Student: The target is an HMA domain-containing protein from Pentapetalae.

Target sequence: MANVVELKVGLHCDECIKKILRAIKKIEDIETYDIDKQLSKVTVTGNVTTEEVIKVIHKVGKQASNWGQQEPSADNCYSYSV

Starting antibody Fv, with each chain numbered sequentially: VH: EVQLVESGGGLVQPGGSLRLSCAASGFTIRTNEMSWVRQAPGKGLEWVANIYPPVGVTYYLDSLKGRFTISRDNAKNSLYLQMNSLRAEDTAVYYCARQPHPGKNEPGPWGQGTLVTVSS VL: DIQMTQSPSSLSASVGDRVTITCRASQGVDDDLAWYQQKPGKAPKLLLYAADRLGSGVPSRFSGSGSGTDFTLTISSLQPEDFATYYCQQSYSTPETFGQGTKVEIK

Co-folded model of the target and the binder:
Amino acid sequence: MANVVELKVGLHCDECIKKILRAIKKIEDIETYDIDKQLSKVTVTGNVTTEEVIKVIHKVGKQASNWGQQEPSADNCYSYSV
Amino acid sequence: EVQLVESGGGLVQPGGSLRLSCAASGFTIRTNEMSWVRQAPGKGLEWVANIYPPVGVTYYLDSLKGRFTISRDNAKNSLYLQMNSLRAEDTAVYYCARQPHPGKNEPGPWGQGTLVTVSS
Amino acid sequence: DIQMTQSPSSLSASVGDRVTITCRASQGVDDDLAWYQQKPGKAPKLLLYAADRLGSGVPSRFSGSGSGTDFTLTISSLQPEDFATYYCQQSYSTPETFGQGTKVEIK
């Protein structure tokens, strides 16, 4: 039941990374997670789906897409716009 | 059994450097959020630094940036704290800790601590 | 930075008493709050996380409540092994600050 979810998420600044960390830490069925700042990549393993992880990331005001897809748009470090 | 064992504390002069080590057993440091927390004699707990898995994104107490560096060696399953330009106010017991994960009912282990004394 | 203020700073109580300790955050921290117990010369031990969830092996006499800025730790019937110092810690934002501690002493 463990899945590997790989997402593209804007990780340009510390505030963006803090938001993602807060979101990921709220997911109860995660086994592991990884944040790659240079690749703008978030990896999550556990009893989770891509949809569930994207939903949680959206809740903190960040956009996410499957790894290898288009870069998320409207993402910025101040999170005052979408 | 899950254990954390700190080492490397001791007496050091102001301006000196010291490297603390934290050996983990029973779990993999690479996949866990790890912290250093300190406690000055007779005082409360103070968060020092975090390292997040597995790439190793780090955060520090602002007053310690540039002087302290948290790091790890995944092959040795060990966490480190490099402390430079030490000052008397850095005197404390230093604990390494695994941070609790929201989806688990386990207490995170803390080490027993290692004492750092900064004194002339 | 988010300041965590515990109340009271110390208290004296008897075995069997109900004990309540509060923790107030200077800004909202959702439920990203943990409680730790520390005995002299020992490392802190996790009691509660996510404001109200018990750590593994923690007796059910410990309970937590609150969200946002105001949190409580309750010990429903104080036992001899519960005389210790208790700390809250927020993990909502960096730095992940602790309260100043509450010492629970035997009366």
């Amino acid at each position: 039941m463990a899945n590997v979810v790989e997402l593209k998420v804007g990780l340009h600044c510390d505030e963006c990374i803090k938001k993602i960390l807060r979101a990921i830490k709220k997911i109860e069925d995660i086994e592991t997670y990884d944040i790659d700042k240079q690749l703008s990549k978030v990896t999550v393993t556990g009893n989770v789906t891509t949809e569930e992880v994207i939903k949680v990331i959206h809740k903190v005001g960040k956009q996410a897409s499957n790894w290898g897809q288009q870069e998320p748009s409207a993402d910025n470090c101040y999170s005052y716009s979408v | 059994e899950v254990q954390l064992v700190e080492s490397g504390g001791g007496l050091v002069q102001p301006g000196g450097s010291l490297r603390l080590s934290c050996a983990a057993s029973g779990f993999t440091i690479r996949t866990n959020e790890m912290s250093w927390v300190r406690q000055a004699p007779g005082k409360g707990l103070e968060w020092v630094a975090n390292i997040y898995p597995p790439v190793g994104v780090t955060y520090y107490l602002d007053s310690l940036k540039g002087r302290f560096t948290i790091s790890r060696d995944n092959a040795k399953n060990s966490l480190y704290l490099q402390m430079n330009s030490l000052r008397a106010e850095d005197t404390a017991v230093y604990y390494c800790a695994r941070q609790p994960h929201p989806g688990k009912n386990e207490p995170g282990p803390w080490g027993q601590g290692t004492l750092v004394t900064v004194s002339s | 930075d988010i300041q965590m203020t515990q109340s009271p700073s110390s208290l004296s109580a008897s075995v069997g008493d109900r004990v309540t300790i509060t923790c107030r955050a200077s800004q909202g921290v959702d439920d990203d709050l943990a409680w730790y117990q520390q005995k002299p010369g020992k490392a802190p031990k996790l009691l509660l996380y996510a404001a109200d969830r018990l750590g593994s092996g923690v007796p059910s006499r410990f309970s937590g409540s609150g969200s946002g800025t105001d949190f409580t730790l309750t010990i429903s019937s104080l036992q001899p092994e519960d005389f210790a110092t208790y700390y809250c810690q927020q993990s909502y934002s960096t730095p992940e600050t602790f309260g100043q501690g509450t010492k629970v002493e035997i009366k």

Tutor: All structures and effects on binding here are computed predictions, not measurements.

Student: Is heavy N32S likely to strengthen binding?

Tutor: Yes, likely. With Asn32 in CDR-H1, the starting design has no reliable pose. Ser32 makes no consistent contact with the target, so the contacts don't explain the gain. This mutant becomes the incumbent, the design to beat.

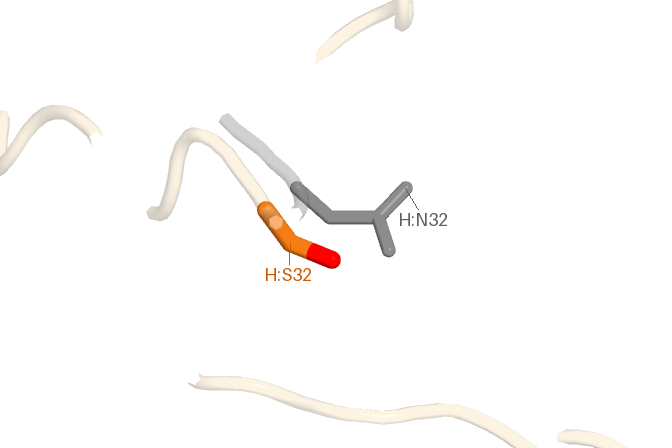
Heavy N32S, with no target residue near enough to draw; close-ups show the old side chain in gray, the new in orange and target residues in blue. Throughout, dashed lines are the polar contacts of just the one model drawn; the text goes by what most predictions agree on, which may be fewer bonds.

Student: Is the heavy P102D mutant a better binder than the incumbent?

Tutor: No, it's predicted to be far poorer. Pro102 in CDR-H3 rests against the target's Lys25, Ile30 and Tyr33, whereas Asp leaves the docking uncertain. A charge probably suits that largely nonpolar surface badly, and the loop loses proline's stiffness.

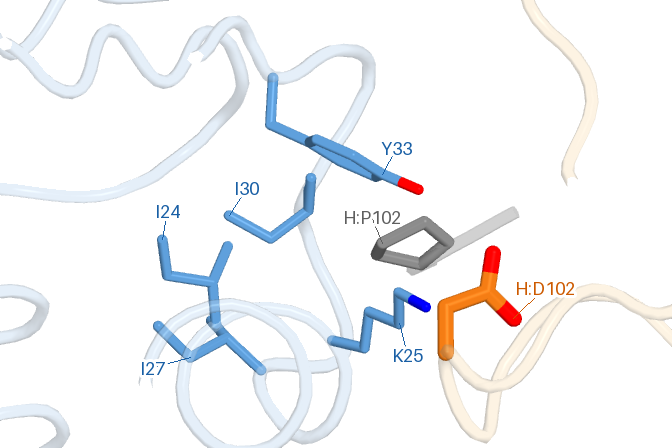
Heavy P102D with target Ile24, Lys25, Ile27, Ile30 and Tyr33.

Student: I'm thinking about heavy G103D. Worth it?

Tutor: Probably not; binding is predicted to fall sharply. Gly103 in CDR-H3 just grazes Ile27 and Glu28 in a target loop, and with Asp no dependable pose emerges. The new side chain may crowd that loop or be repelled by its acidic residues.

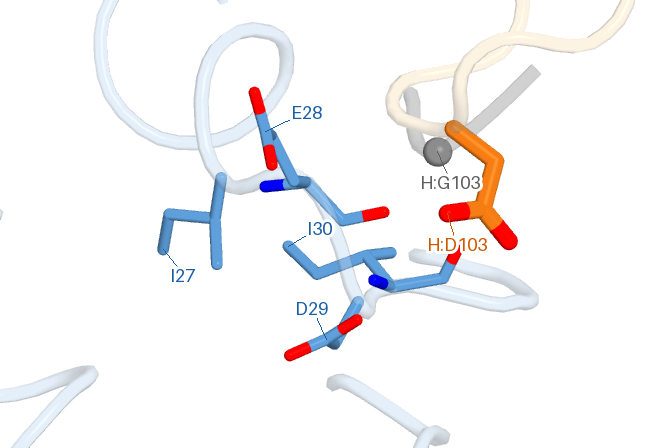
Heavy G103D with target Ile27, Glu28, Asp29 and Ile30.

Student: Is light P95E likely to strengthen binding?

Tutor: Yes, likely. Neither Pro nor Glu at this CDR-L3 position stays in contact with the target. However, heavy Tyr52 gains a hydrogen bond to target Lys18, and heavy Tyr59 now bonds to the backbone of target Asp14 and Lys18. The benefit may come indirectly, from how the antibody sits. We keep the change.

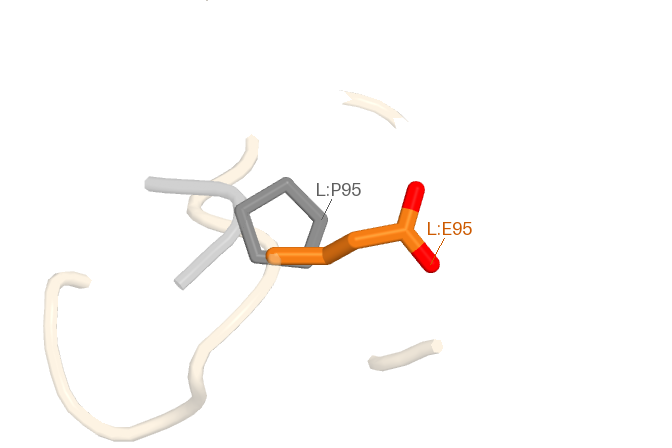
Light P95E, with no target residue near enough to draw.

Student: Does light S91L make a better binder than the incumbent?

Tutor: No, a poorer one is predicted. The backbone of Ser91 in CDR-L3 hydrogen-bonds to target Lys18, while Leu has no lasting contact. Heavy Tyr52, Val57 and Tyr59 also lose contacts, with target Tyr33, Lys37 and the Lys18 backbone respectively. The added bulk may displace the loop and tilt the interface.

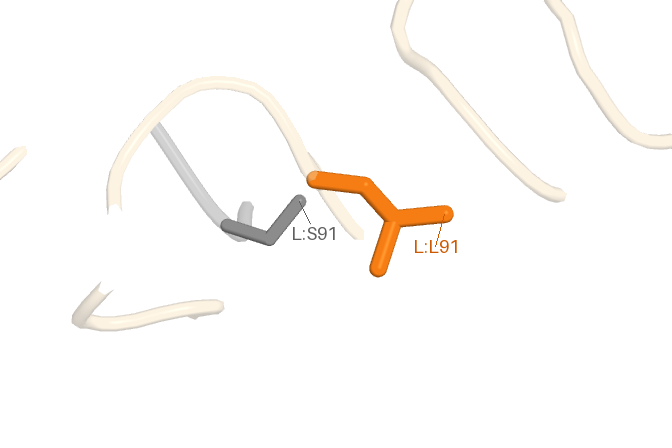
Light S91L, with no target residue near enough to draw.

Student: Is heavy H101L worth making?

Tutor: Probably, yes. A gain in binding is predicted. His101 in CDR-H3 lies against target Glu31 and hydrogen-bonds to its backbone. Leu instead nestles against target Lys25, Ile30 and Tyr33. Covering that nonpolar patch, which includes lysine's hydrocarbon stem, seems worth more than the hydrogen bond. This is the new incumbent.

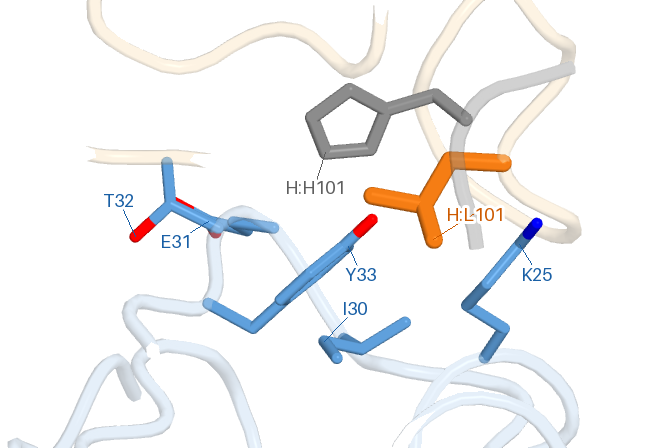
Heavy H101L with target Lys25, Ile30, Glu31, Thr32 and Tyr33.

Student: Is heavy L101F likely to strengthen binding?

Tutor: No, it probably weakens it. Phe touches the same target residues as Leu. Heavy Glu33 gains packing against target Tyr33, but heavy Tyr52 loses its own, and light Asp32 loses a salt bridge to target Arg22. The larger, flat ring presumably fits only by shifting its neighbors, so Leu stays.

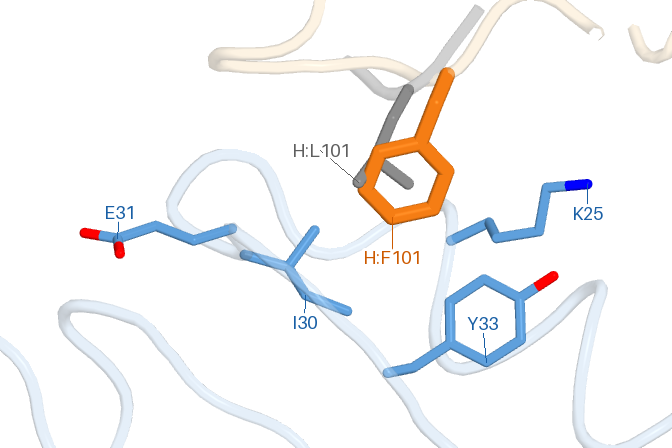
Heavy L101F with target Lys25, Ile30, Glu31 and Tyr33.

Student: Is the heavy V57T mutant a better binder than the incumbent?

Tutor: No, it's predicted to be much poorer. Val57 in CDR-H2 sits against target Ile17, Ile35 and Lys37, and with Thr the complex can't be placed reliably. Thr is similar in shape but trades a methyl for a hydroxyl, which suggests this spot needs a nonpolar group.

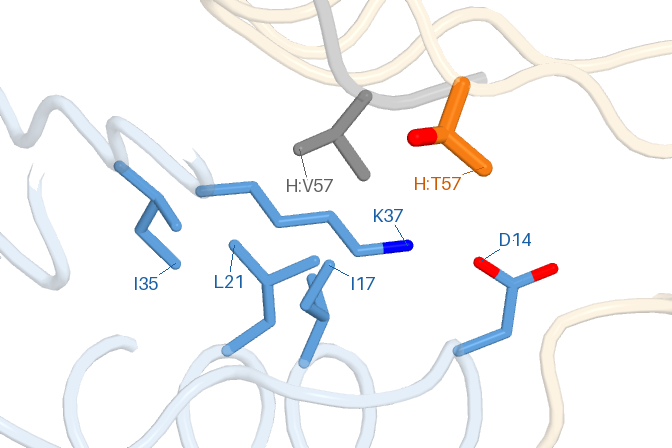
Heavy V57T with target Asp14, Ile17, Leu21, Ile35 and Lys37.

Student: What about heavy E33A? Worth it?

Tutor: Probably not; binding is predicted to fall. Glu33 in CDR-H1 forms a salt bridge with target Lys25 and a hydrogen bond with target Tyr33, whereas Ala only brushes that tyrosine. Heavy Tyr52 also loses its hold on target Lys18 and Tyr33. The backbone of light Ser91 picks up target Lys25, but that apparently can't replace a charged partner.

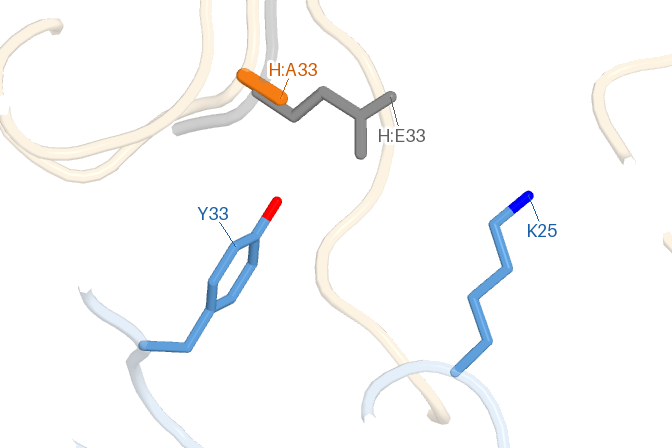
Heavy E33A with target Lys25 and Tyr33.

Student: Is heavy Y52W likely to strengthen binding?

Tutor: No, it probably weakens it greatly. Tyr52 in CDR-H2 hydrogen-bonds to target Lys18 and lies against Leu21 and Tyr33. Trp touches all of those plus Lys25, but lacks the hydrogen bond. Heavy Glu33, heavy Pro53 and light Tyr92 also lose hydrogen bonds, to target Tyr33, Ile35 and Arg22 respectively. Despite new light-chain contacts, the bigger ring seems to disrupt a close fit.

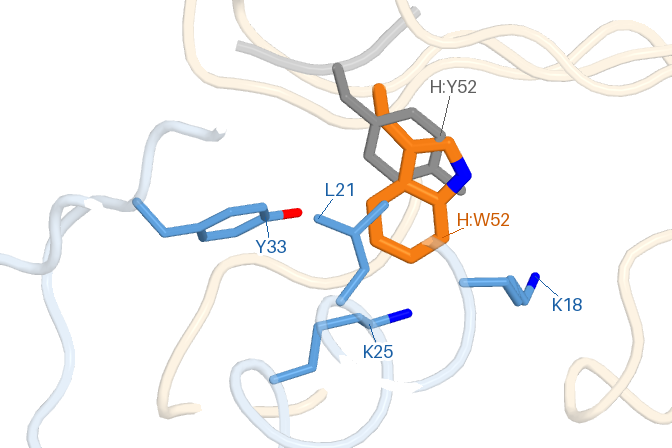
Heavy Y52W with target Lys18, Leu21, Lys25 and Tyr33.

Student: Does heavy P53R give a better binder than the incumbent?

Tutor: No, they're predicted to be on par. Pro53 in CDR-H2 leans on target Tyr33 and makes a backbone-to-backbone hydrogen bond with Ile35 in the same strand. Arg keeps only the packing. Heavy Glu33, Pro54 and Gly56 gain contacts while heavy Tyr52, Val57 and Leu101 lose some, which may roughly cancel. The incumbent stands.

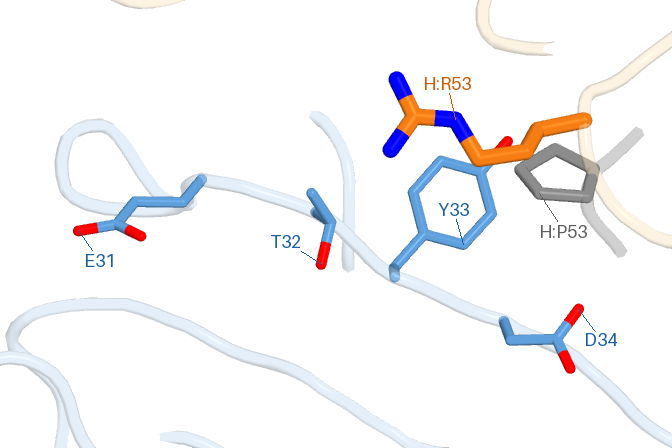
Heavy P53R with target Glu31, Thr32, Tyr33 and Asp34.

Student: I'm considering light T94Q. Worth it?

Tutor: Probably not; weaker binding is expected. Thr94 in CDR-L3 rests on Asp14 and Lys18 of the target helix. Gln still touches Asp14 and adds a hydrogen bond to target Glu15, but leaves Lys18. That bond may not repay the lost packing and the cost of pinning a more flexible side chain.

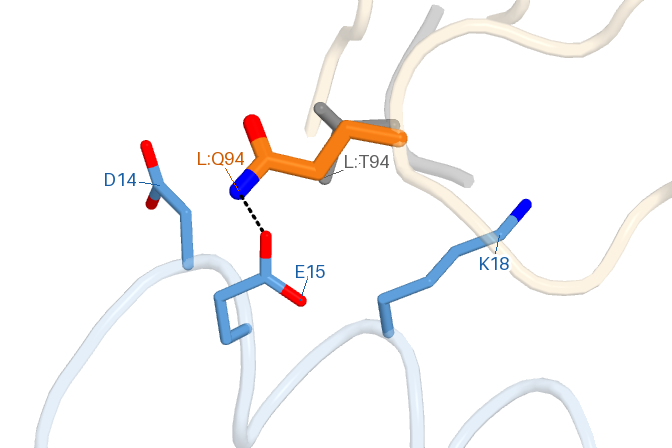
Light T94Q with target Asp14, Glu15 and Lys18.

Student: Is heavy Y59D likely to strengthen binding?

Tutor: No, it probably weakens it severely. Tyr59 in CDR-H2 covers target Asp14 and Lys18 and hydrogen-bonds to the Asp14 backbone. Asp trades all this for a salt bridge with Lys18, while heavy Tyr52 and Val57 lose contacts too. A charge pair seems a poor substitute for the ring's reach and surface.

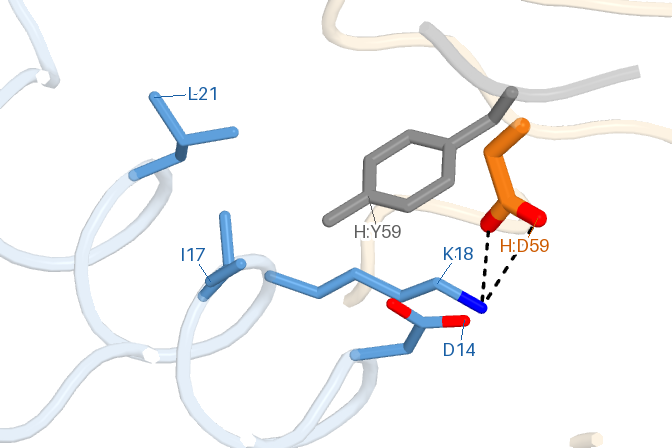
Heavy Y59D with target Asp14, Ile17, Lys18 and Leu21.

Student: Is the heavy P53G mutant a better binder than the incumbent?

Tutor: No, it's predicted to be far poorer. Gly gives up proline's bond to target Ile35 and scarcely reaches target Tyr33. Heavy Glu33 and Tyr52 lose their contacts with that tyrosine too, and new light-chain salt bridges don't compensate. Arg also lacked the Ile35 bond yet was tolerated, so lost packing or a floppier loop is the likelier cause.

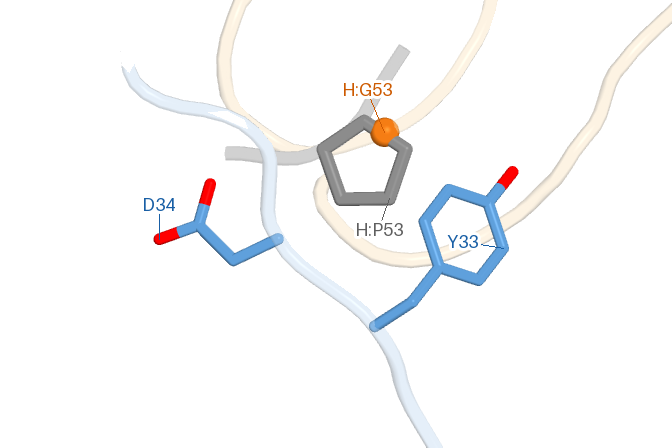
Heavy P53G with target Tyr33 and Asp34.

Student: Would heavy P100E be worth it?

Tutor: Probably not; a large drop in binding is predicted. Pro100 in CDR-H3 only skims target Lys25, and Glu forms no steady contact, even with that positive charge. The contacts explain little here; proline may brace the loop carrying heavy Leu101.

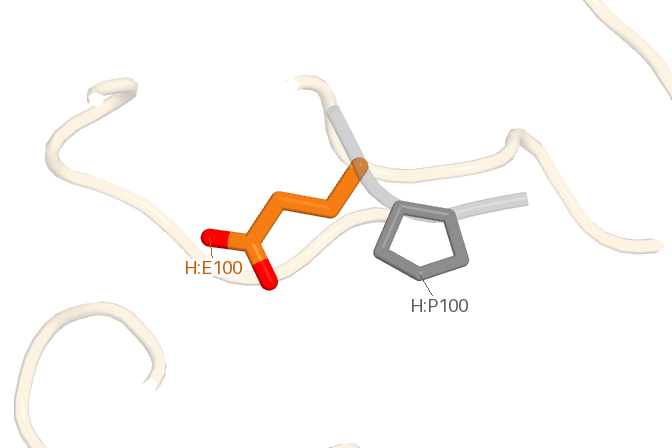
Heavy P100E, with no target residue near enough to draw.

Student: Is heavy G108V likely to strengthen binding?

Tutor: Yes, likely. Neither Gly nor Val at this CDR-H3 position engages the target consistently. Light Thr94 shifts its packing from target Asp14 to Glu15, and heavy Glu33 loses its hydrogen bond to target Tyr33. That doesn't clearly account for the gain, though Val might stiffen the loop. We keep it.

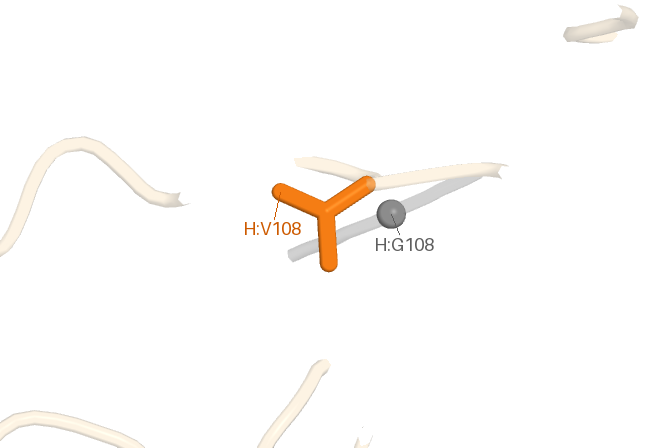
Heavy G108V, with no target residue near enough to draw.

Student: Which design is best overall?

Tutor: The one combining heavy N32S/H101L/G108V with light P95E. It has a confidently modelled interface and is predicted to bind far better than the start, although Leu101 is its only changed residue in steady contact with the target.

Final sequence: VH: EVQLVESGGGLVQPGGSLRLSCAASGFTIRTSEMSWVRQAPGKGLEWVANIYPPVGVTYYLDSLKGRFTISRDNAKNSLYLQMNSLRAEDTAVYYCARQPLPGKNEPVPWGQGTLVTVSS VL: DIQMTQSPSSLSASVGDRVTITCRASQGVDDDLAWYQQKPGKAPKLLLYAADRLGSGVPSRFSGSGSGTDFTLTISSLQPEDFATYYCQQSYSTEETFGQGTKVEIK

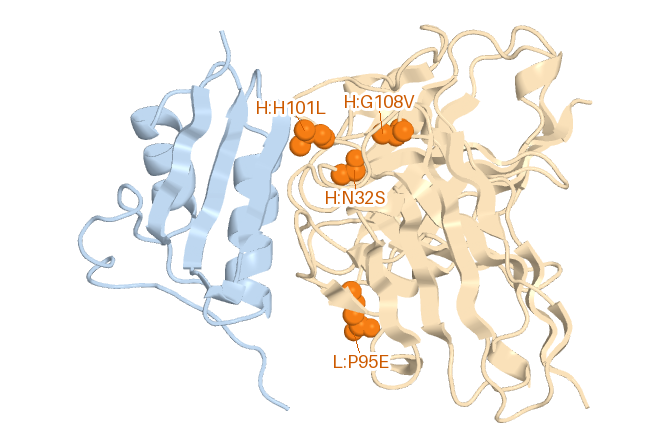
The final complex, with the target in pale blue, the binder in pale orange and side chains that differ from the start as orange spheres.

Student: So what does this target want from a binder?

Tutor: The predictions favor well-fitted nonpolar and aromatic side chains where its helix meets its strand. That means Leu, rather than His or Phe, at heavy 101 against target Lys25, Ile30 and Tyr33, and a nonpolar Val at heavy 57 against target Ile35. They favor Tyr at heavy 52 and 59, combining packing with hydrogen bonds around target Lys18, and a side chain at heavy 53 that reaches target Tyr33. Compact Ser and Thr suit light 91 and 94.

Salt bridges surround this core. Heavy Glu33 pairs with target Lys25, and light Asp31, Asp32 and Glu96 meet the helix's Lys18, Arg22 and Lys26. Heavy Arg30, heavy Lys104 and light Arg53 pair with target Asp34, Glu31 and Glu28 respectively. Of these, only heavy Glu33 is tested by a change.

The predictions argue against acids in place of heavy Tyr59, Pro100, Pro102 or Gly103, however basic the helix is. They also disfavor a hydroxyl at heavy 57, Gly at heavy 53, and extra bulk at heavy 52, heavy 101 or light 91.